# Editing a nanobody against a VapC family toxin

The starting design was a 117-residue nanobody (VHH) modelled against a type II toxin-antitoxin system VapC family toxin from Hyphomicrobiales.

Target sequence, possibly one domain of the protein: MLVIDTNLIVRYLTGDHPEQSPKARALIDREDVFVCTTVLLATEWVLHSAYGYTPSQIGTALTAFAGLPQVTLEDAP

Starting nanobody: QVQLVESGGGLVQPGGSLRLSCAASRSIDPIVMMGWYRQAPGKERESVASHGEGFPILYADSVKGRFTISRDNAKNTVYLQMNSLKPEDTAVYYCTTAERGSPDPSWGQGTQVTVSS

Predicted starting complex, target first:
Amino acid sequence: MLVIDTNLIVRYLTGDHPEQSPKARALIDREDVFVCTTVLLATEWVLHSAYGYTPSQIGTALTAFAGLPQVTLEDAP
Amino acid sequence: QVQLVESGGGLVQPGGSLRLSCAASRSIDPIVMMGWYRQAPGKERESVASHGEGFPILYADSVKGRFTISRDNAKNTVYLQMNSLKPEDTAVYYCTTAERGSPDPSWGQGTQVTVSS
């Protein structure tokens, strides 16, 4: 199980990087990944501050990401 | 492993419309992100839009309000409806997806879109 960082999640969600985003999506489709709480919080901040996403867009994106079969959160309910 | 075939490109006047299709050789789980990218001559490839069930659809700023991504899971196809086309939209458009069991993303061969008088 791979511990992933904020950058990988941002590449996955936004698709904004023509090389890193497709690779991030292929990785998460193939590998079981673990997300620390601090990484999830950093991701929320980056999406808001650097990408200008609304709270609704961030909530939808992170909820969908956390629901992926390969993704385990540190503090999953 | 999955094959992607883009189609629907062509020559169109400014202000015109085109609908691109990307057909996958087999079923792709609806939650798996499928994306459209484009590359104009002499420029780096850039993101256009991505689609995955449950995820917000996020468009590049340059195409917001003009392009719409959609997906028909029964046909294993993702679409890009392009309206109000501008010369700046001239590019080869590529489709990509991930799939379990593959170390690398799958890419189509691309379809040329040319917007010109």

Residues are numbered sequentially along each chain, without an antibody numbering scheme. Every structure and every effect on binding came from computational prediction, and none was measured.

The nanobody's CDR2 set F55 against a largely hydrophobic target patch of Y12, L13, A64, F65 and L68. CDR1 bordered that patch, while CDR3 ran along the target helix spanning P22 to R30. Framework residues met the target's loop from G15 to P18. Each candidate was built from the best design so far, the incumbent, and compared with it.

## S50G+R100K

This candidate was a large predicted loss. In the incumbent, CDR2's S50 hydrogen-bonded to target R25, and CDR3's R100 made backbone-mediated hydrogen bonds with target D29. Glycine removed the serine hydroxyl, while lysine kept the charge but offered fewer hydrogen-bond donors. No reliable pose emerged, so new contacts could not be read.

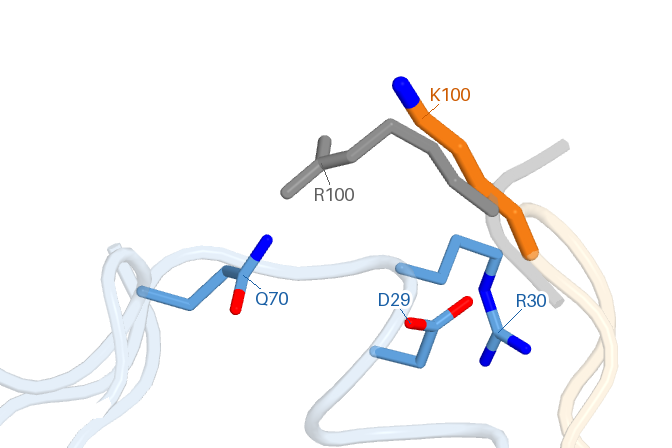
R100K laid onto the incumbent's pose near target D29, R30 and Q70, with the old side chain gray, the new one orange and target residues blue. The close-ups each come from a single predicted structure, whose polar contacts are dashed; the text goes by what most predictions agree on, which may be fewer bonds.

## L58Y+P105S

The pair underperformed badly in silico. CDR2's L58 had rested against target Y53, and CDR3's P105 against target P22, K23 and A26. Serine may have loosened the loop and given up nonpolar contact, while tyrosine needed more room than leucine. With the binding arrangement uncertain, neither explanation could be checked.

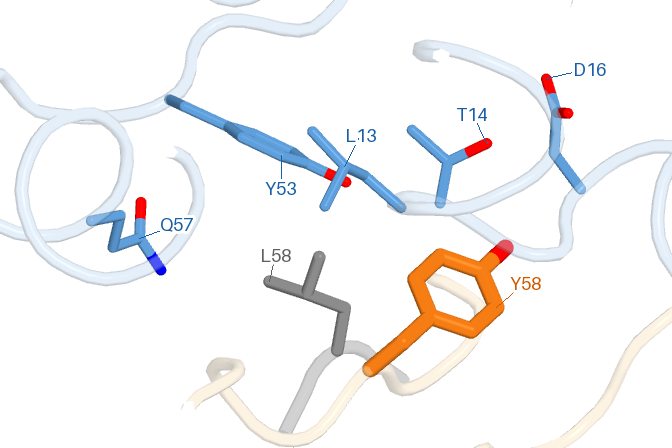
L58Y laid onto the incumbent's pose near target T14, D16 and Y53.

## F55T+T96D

Predicted affinity was far lower. Small, polar threonine probably could not replace the F55 ring on the target patch around Y12 and F65. In CDR3, aspartate put a charge where T96 had only grazed target P22. The candidate had no convincing placement on the target.

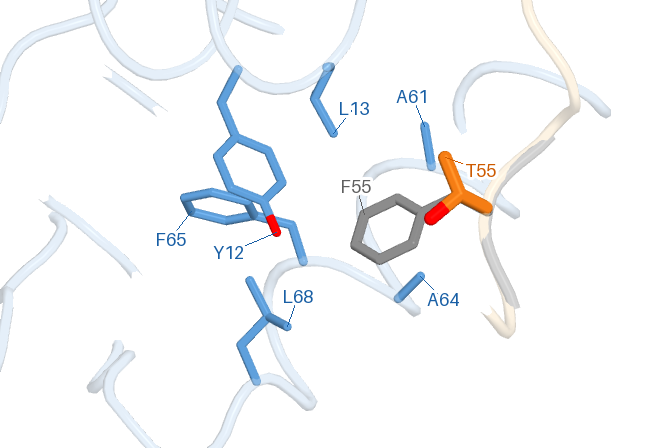
F55T laid onto the incumbent's pose among target Y12, L13, F65 and L68.

## G54Y+R100K

The predicted effect was strongly negative, and the docking became uncertain. CDR2's G54 had lightly touched target T60 and A64, so a tyrosine might have crowded that helix or strained the binder loop. Lysine again replaced the arginine bonded to target D29, and its share of the loss remained unknown.

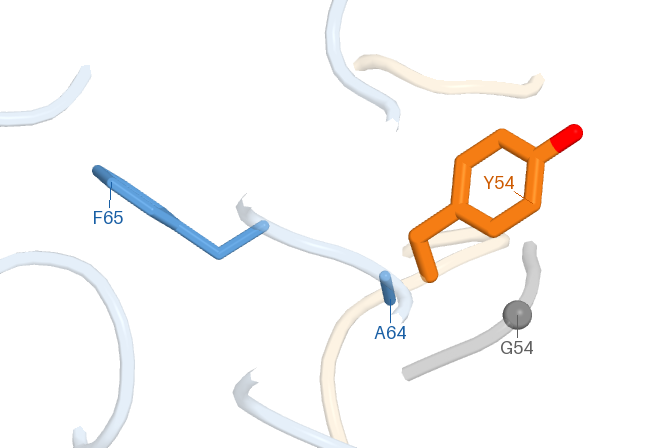
G54Y laid onto the incumbent's pose near target A64 and F65.

## V32H+S102E

This candidate was expected to be a much weaker binder. CDR1's V32 had brushed target D29, and the backbone of CDR3's S102 had hydrogen-bonded to target R30. Histidine added bulk, and glutamate added negative charge near both of those oppositely charged target residues. No dependable pose showed which mattered.

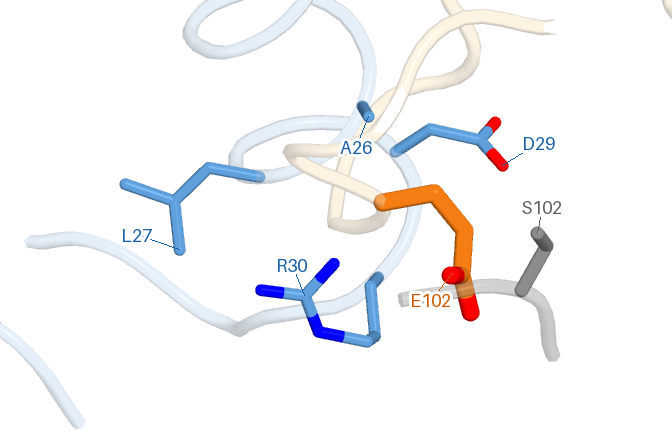
S102E laid onto the incumbent's pose near target A26, D29 and R30.

## M33K+P105W

A large predicted loss followed, with no settled pose. CDR1's M33 had lain against target Y12 and R25, where lysine could have been repelled by the arginine. Tryptophan replaced the compact P105 with a bulky side chain that may not have fitted beside target P22, K23 and A26.

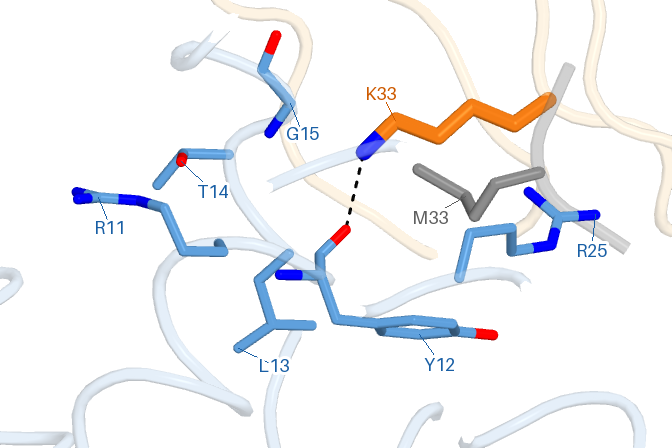
M33K near target Y12 and R25.

## M33A+S50F

Predicted affinity fell sharply. Both edited positions had faced target R25: alanine shortened the side chain that lay along it and target Y12, and phenylalanine removed the hydroxyl available to bond with it. The model could not place this candidate reliably, so disruption around that arginine remained an inference.

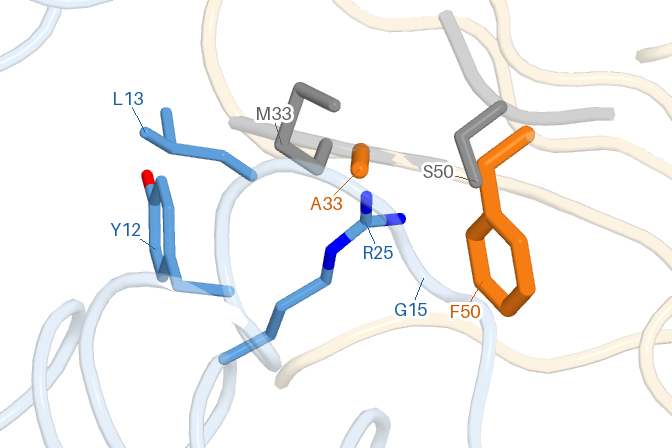
S50F and M33A near target Y12 and R25.

## M33Y+A98W

These edits underperformed by a wide margin in silico. The binder's Y33 kept methionine's contacts with target Y12 and R25, and W98 in CDR3 kept alanine's with target R25, A26 and D29. Elsewhere, binder I31 lost target L68 and P69, and the R100 backbone lost its bond to target D29. The larger rings may have displaced their neighbours.

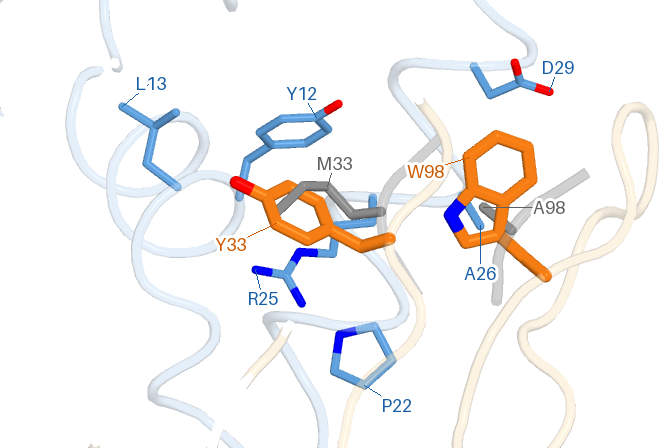
A98W and M33Y near target Y12, R25, A26 and D29.

## A98S+S102N

The pair gave a predicted gain and became the incumbent. Binder S98 stayed against target A26 and D29, gave up alanine's contact with R25, and formed a hydrogen bond to D29. A small hydroxyl-bearing side chain plausibly suited that carboxylate, though its contribution was not isolated.

Binder N102 only skimmed target A26 and R30, losing serine's backbone bond to R30. The R100 backbone bond to target D29 and the P105 contact with target K23 also disappeared, so the contacts only partly explained the gain.

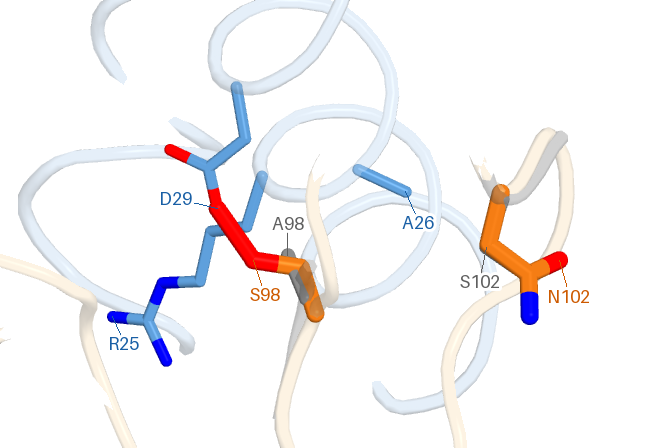
A98S and S102N with target R25, A26 and D29.

## G54N+L58V

Against the new incumbent, the predicted effect was heavily negative. Asparagine added a side chain at G54, close to target T60 and A64, and valine shortened the leucine that had reached target Y53. Either could have unsettled CDR2, but the pose was too uncertain to tell.

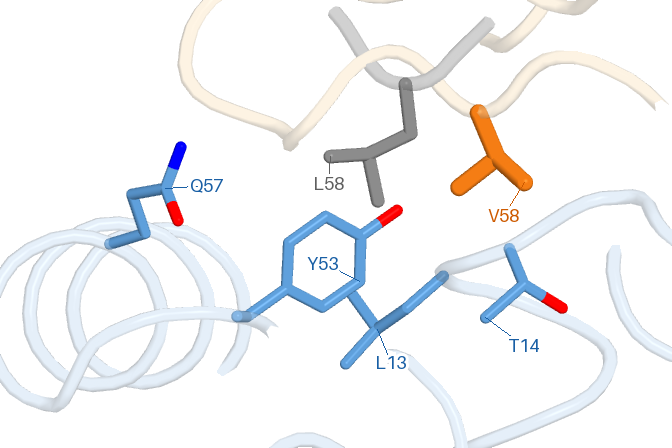
L58V near target L13, T14 and Y53.

## I31W+D104E

This candidate outperformed the incumbent in silico and replaced it. In CDR1, I31 had contacted target L68 and P69, whereas W31 lay against L68 alone, perhaps offering the leucine a broader nonpolar face. In CDR3, E104 made only glancing contact with target A26, as aspartate had. Neighbouring P105 regained target K23. The gain could not be assigned to either edit.

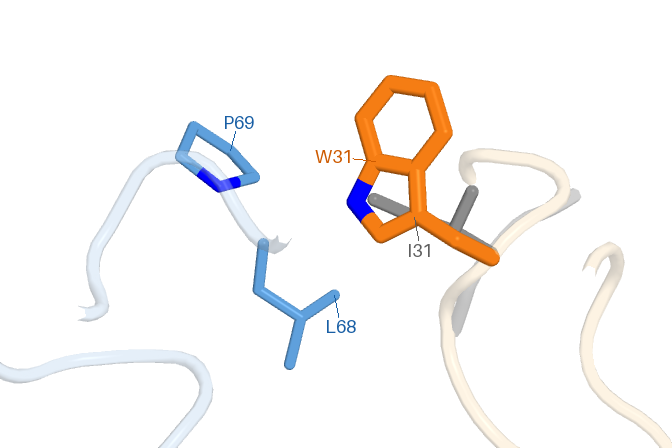
I31W beside target L68 and P69.

## P56Q+R100N

Predicted affinity was much lower than the incumbent's. CDR2's P56 had sat against target T60 and A61, and its ring may also have helped position binder F55. Glutamine removed that constraint, while asparagine shortened and neutralized the residue bonded to the backbone of target D29. No trustworthy pose remained.

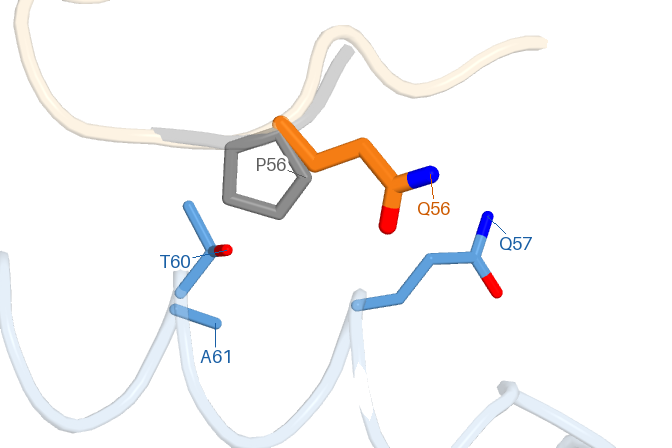
P56Q laid onto the incumbent's pose near target Q57, T60 and A61.

## S98A+P103T

The result was a large predicted loss without a clear binding mode. Alanine removed the S98 hydroxyl facing target D29. Threonine replaced CDR3's P103, whose backbone bonded to target R30 in the incumbent. Since the starting design had docked with A98, altered loop geometry from P103T was a plausible contributor.

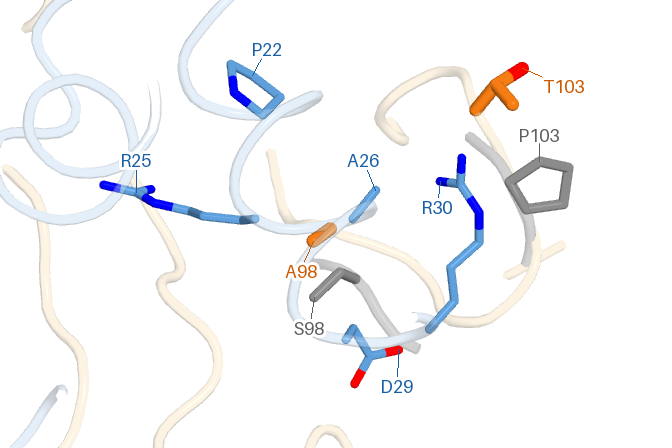
S98A and P103T near target A26, D29 and R30.

## S98R+E104D

This pair was expected to bind far more weakly, and its placement was unresolved. Arginine might have paired with target D29, but it was much longer than S98 and brought positive charge near target R25. E104D restored an aspartate that earlier incumbents had carried near target A26, making arginine the likelier cause.

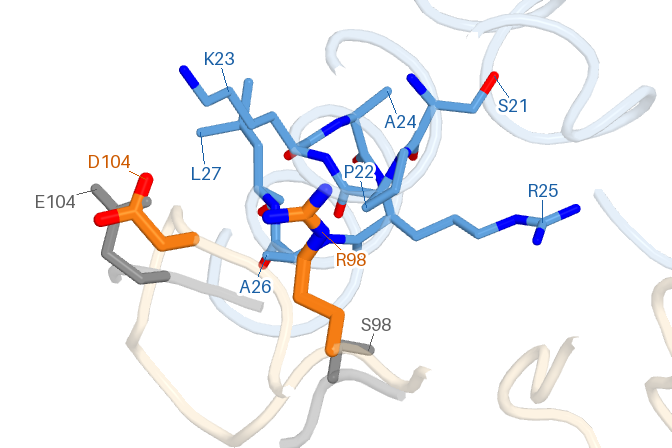
S98R and E104D laid onto the incumbent's pose near target K23, R25 and A26.

## F55G+L58R

The candidate fell far behind in silico and lacked a credible pose. Glycine stripped the F55 ring from the target's hydrophobic patch, and arginine put a charge where L58 had met target Y53. As with F55T, losing the aromatic side chain was a reasonable explanation, though a second edit again accompanied it.

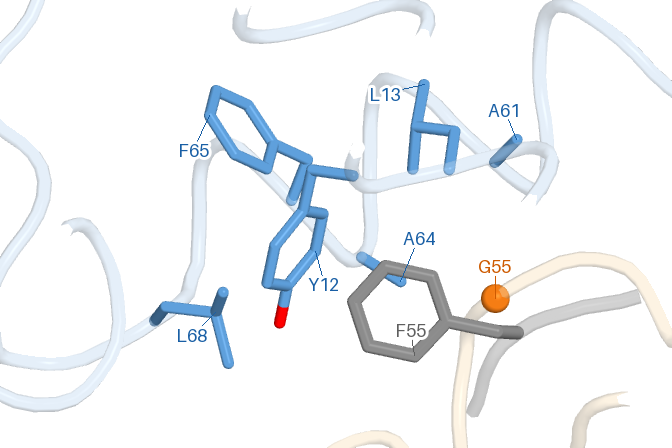
F55G among target Y12, L13, F65 and L68.

## P56S+S98H

The predicted effect was strongly negative. Binder S56 only grazed target Q57, T60 and A61, where proline had fitted closely against the latter two. H98 contacted target R25, A26 and D29, but traded serine's hydrogen bond to D29 for one to the R25 backbone. Binder W31 also lost target L68, and P103 lost its bond to target R30, suggesting a shift beyond the edited sites.

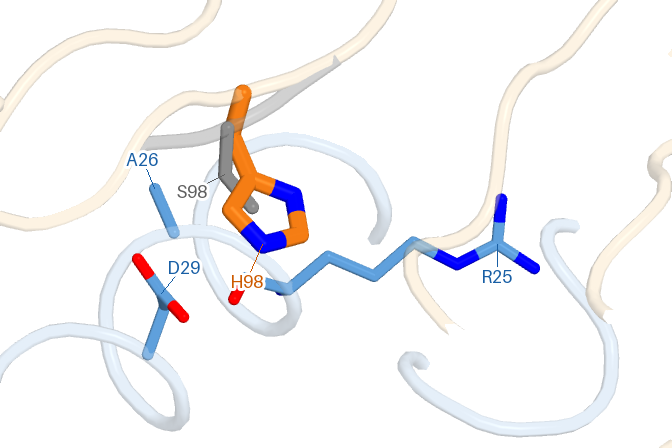
S98H beside target R25, A26 and D29.

## P56Y+T96M

Predicted affinity dropped steeply, leaving the pose in doubt. Tyrosine removed proline's backbone constraint and added bulk beside target T60 and A61. Methionine lengthened a side chain that had scarcely reached target P22. Small, large and polar replacements for P56 had now all accompanied losses, consistent with a role for its ring.

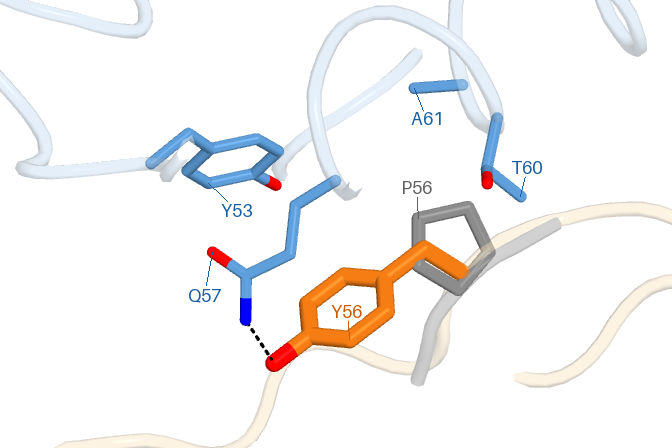
P56Y near target Y53, Q57, T60 and A61.

## L58Y+S98D

This candidate was a large predicted loss. Binder Y58 met target T14 and D16 instead of leucine's partner, Y53. D98 lay against target R25, A26 and D29, but serine's hydrogen bond gave way to a close approach of two negative charges. That repulsion may have outweighed a new contact between binder P56 and target Q57 and the restored R100 backbone bond to target D29.

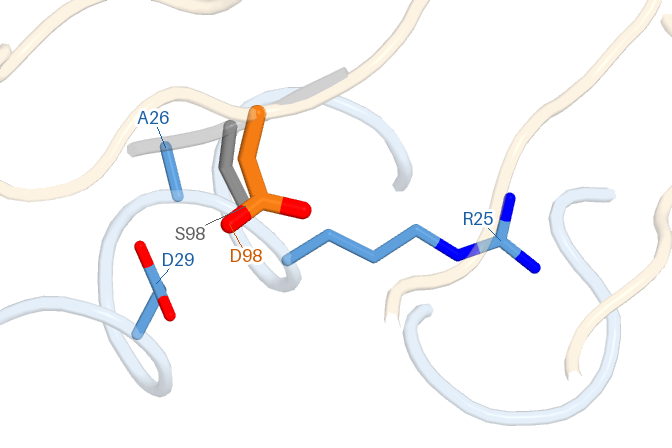
S98D beside target R25, A26 and D29.

## I31W+A98S+S102N+D104E

The best design overall carried these four edits. It was expected to be a stronger binder than the start, and its interface was predicted with confidence.

Final nanobody: QVQLVESGGGLVQPGGSLRLSCAASRSIDPWVMMGWYRQAPGKERESVASHGEGFPILYADSVKGRFTISRDNAKNTVYLQMNSLKPEDTAVYYCTTSERGNPEPSWGQGTQVTVSS

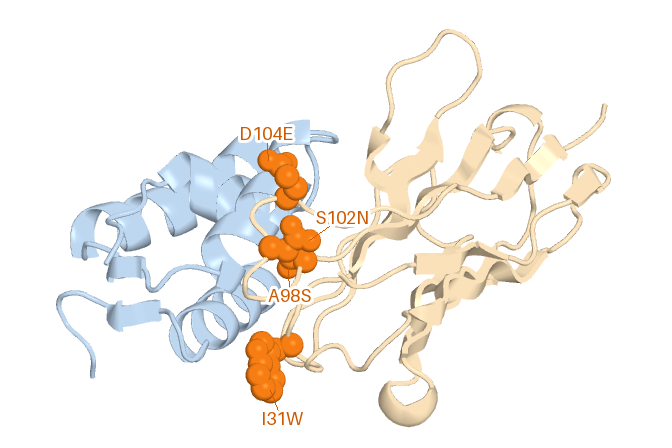
The final complex, with the target pale blue, the binder pale orange and the side chains that differ from the start shown as orange spheres.

## What the target wants from a binder

Because edits came in pairs, preferences at single positions remain inferences. The predictions favored keeping CDR2 intact: aromatic F55 on the hydrophobic patch around target Y12 and F65, glycine at 54 and proline at 56 beside the helix bearing target T60, and leucine at 58 against target Y53. Around target R25, they favored the binder's flexible, uncharged M33 and hydrogen-bonding S50. A large nonpolar residue fitted at binder position 31, beside target L68.

In CDR3, the predictions favored a small, neutral residue at 98, with serine able to bond to target D29. They also favored keeping T96, R100, P103 and P105 along the same target helix. N102 and E104 came with gains but made little contact. The framework was never varied: its Y37 and S47 bonded to the backbone of target G15, while R45 and W107 covered target P18 and P22, respectively.

The changes to avoid, on these predictions, were shrinking binder F55, replacing the interface prolines, adding bulk at binder positions 54 or 98, and placing like charges beside target R25 or D29.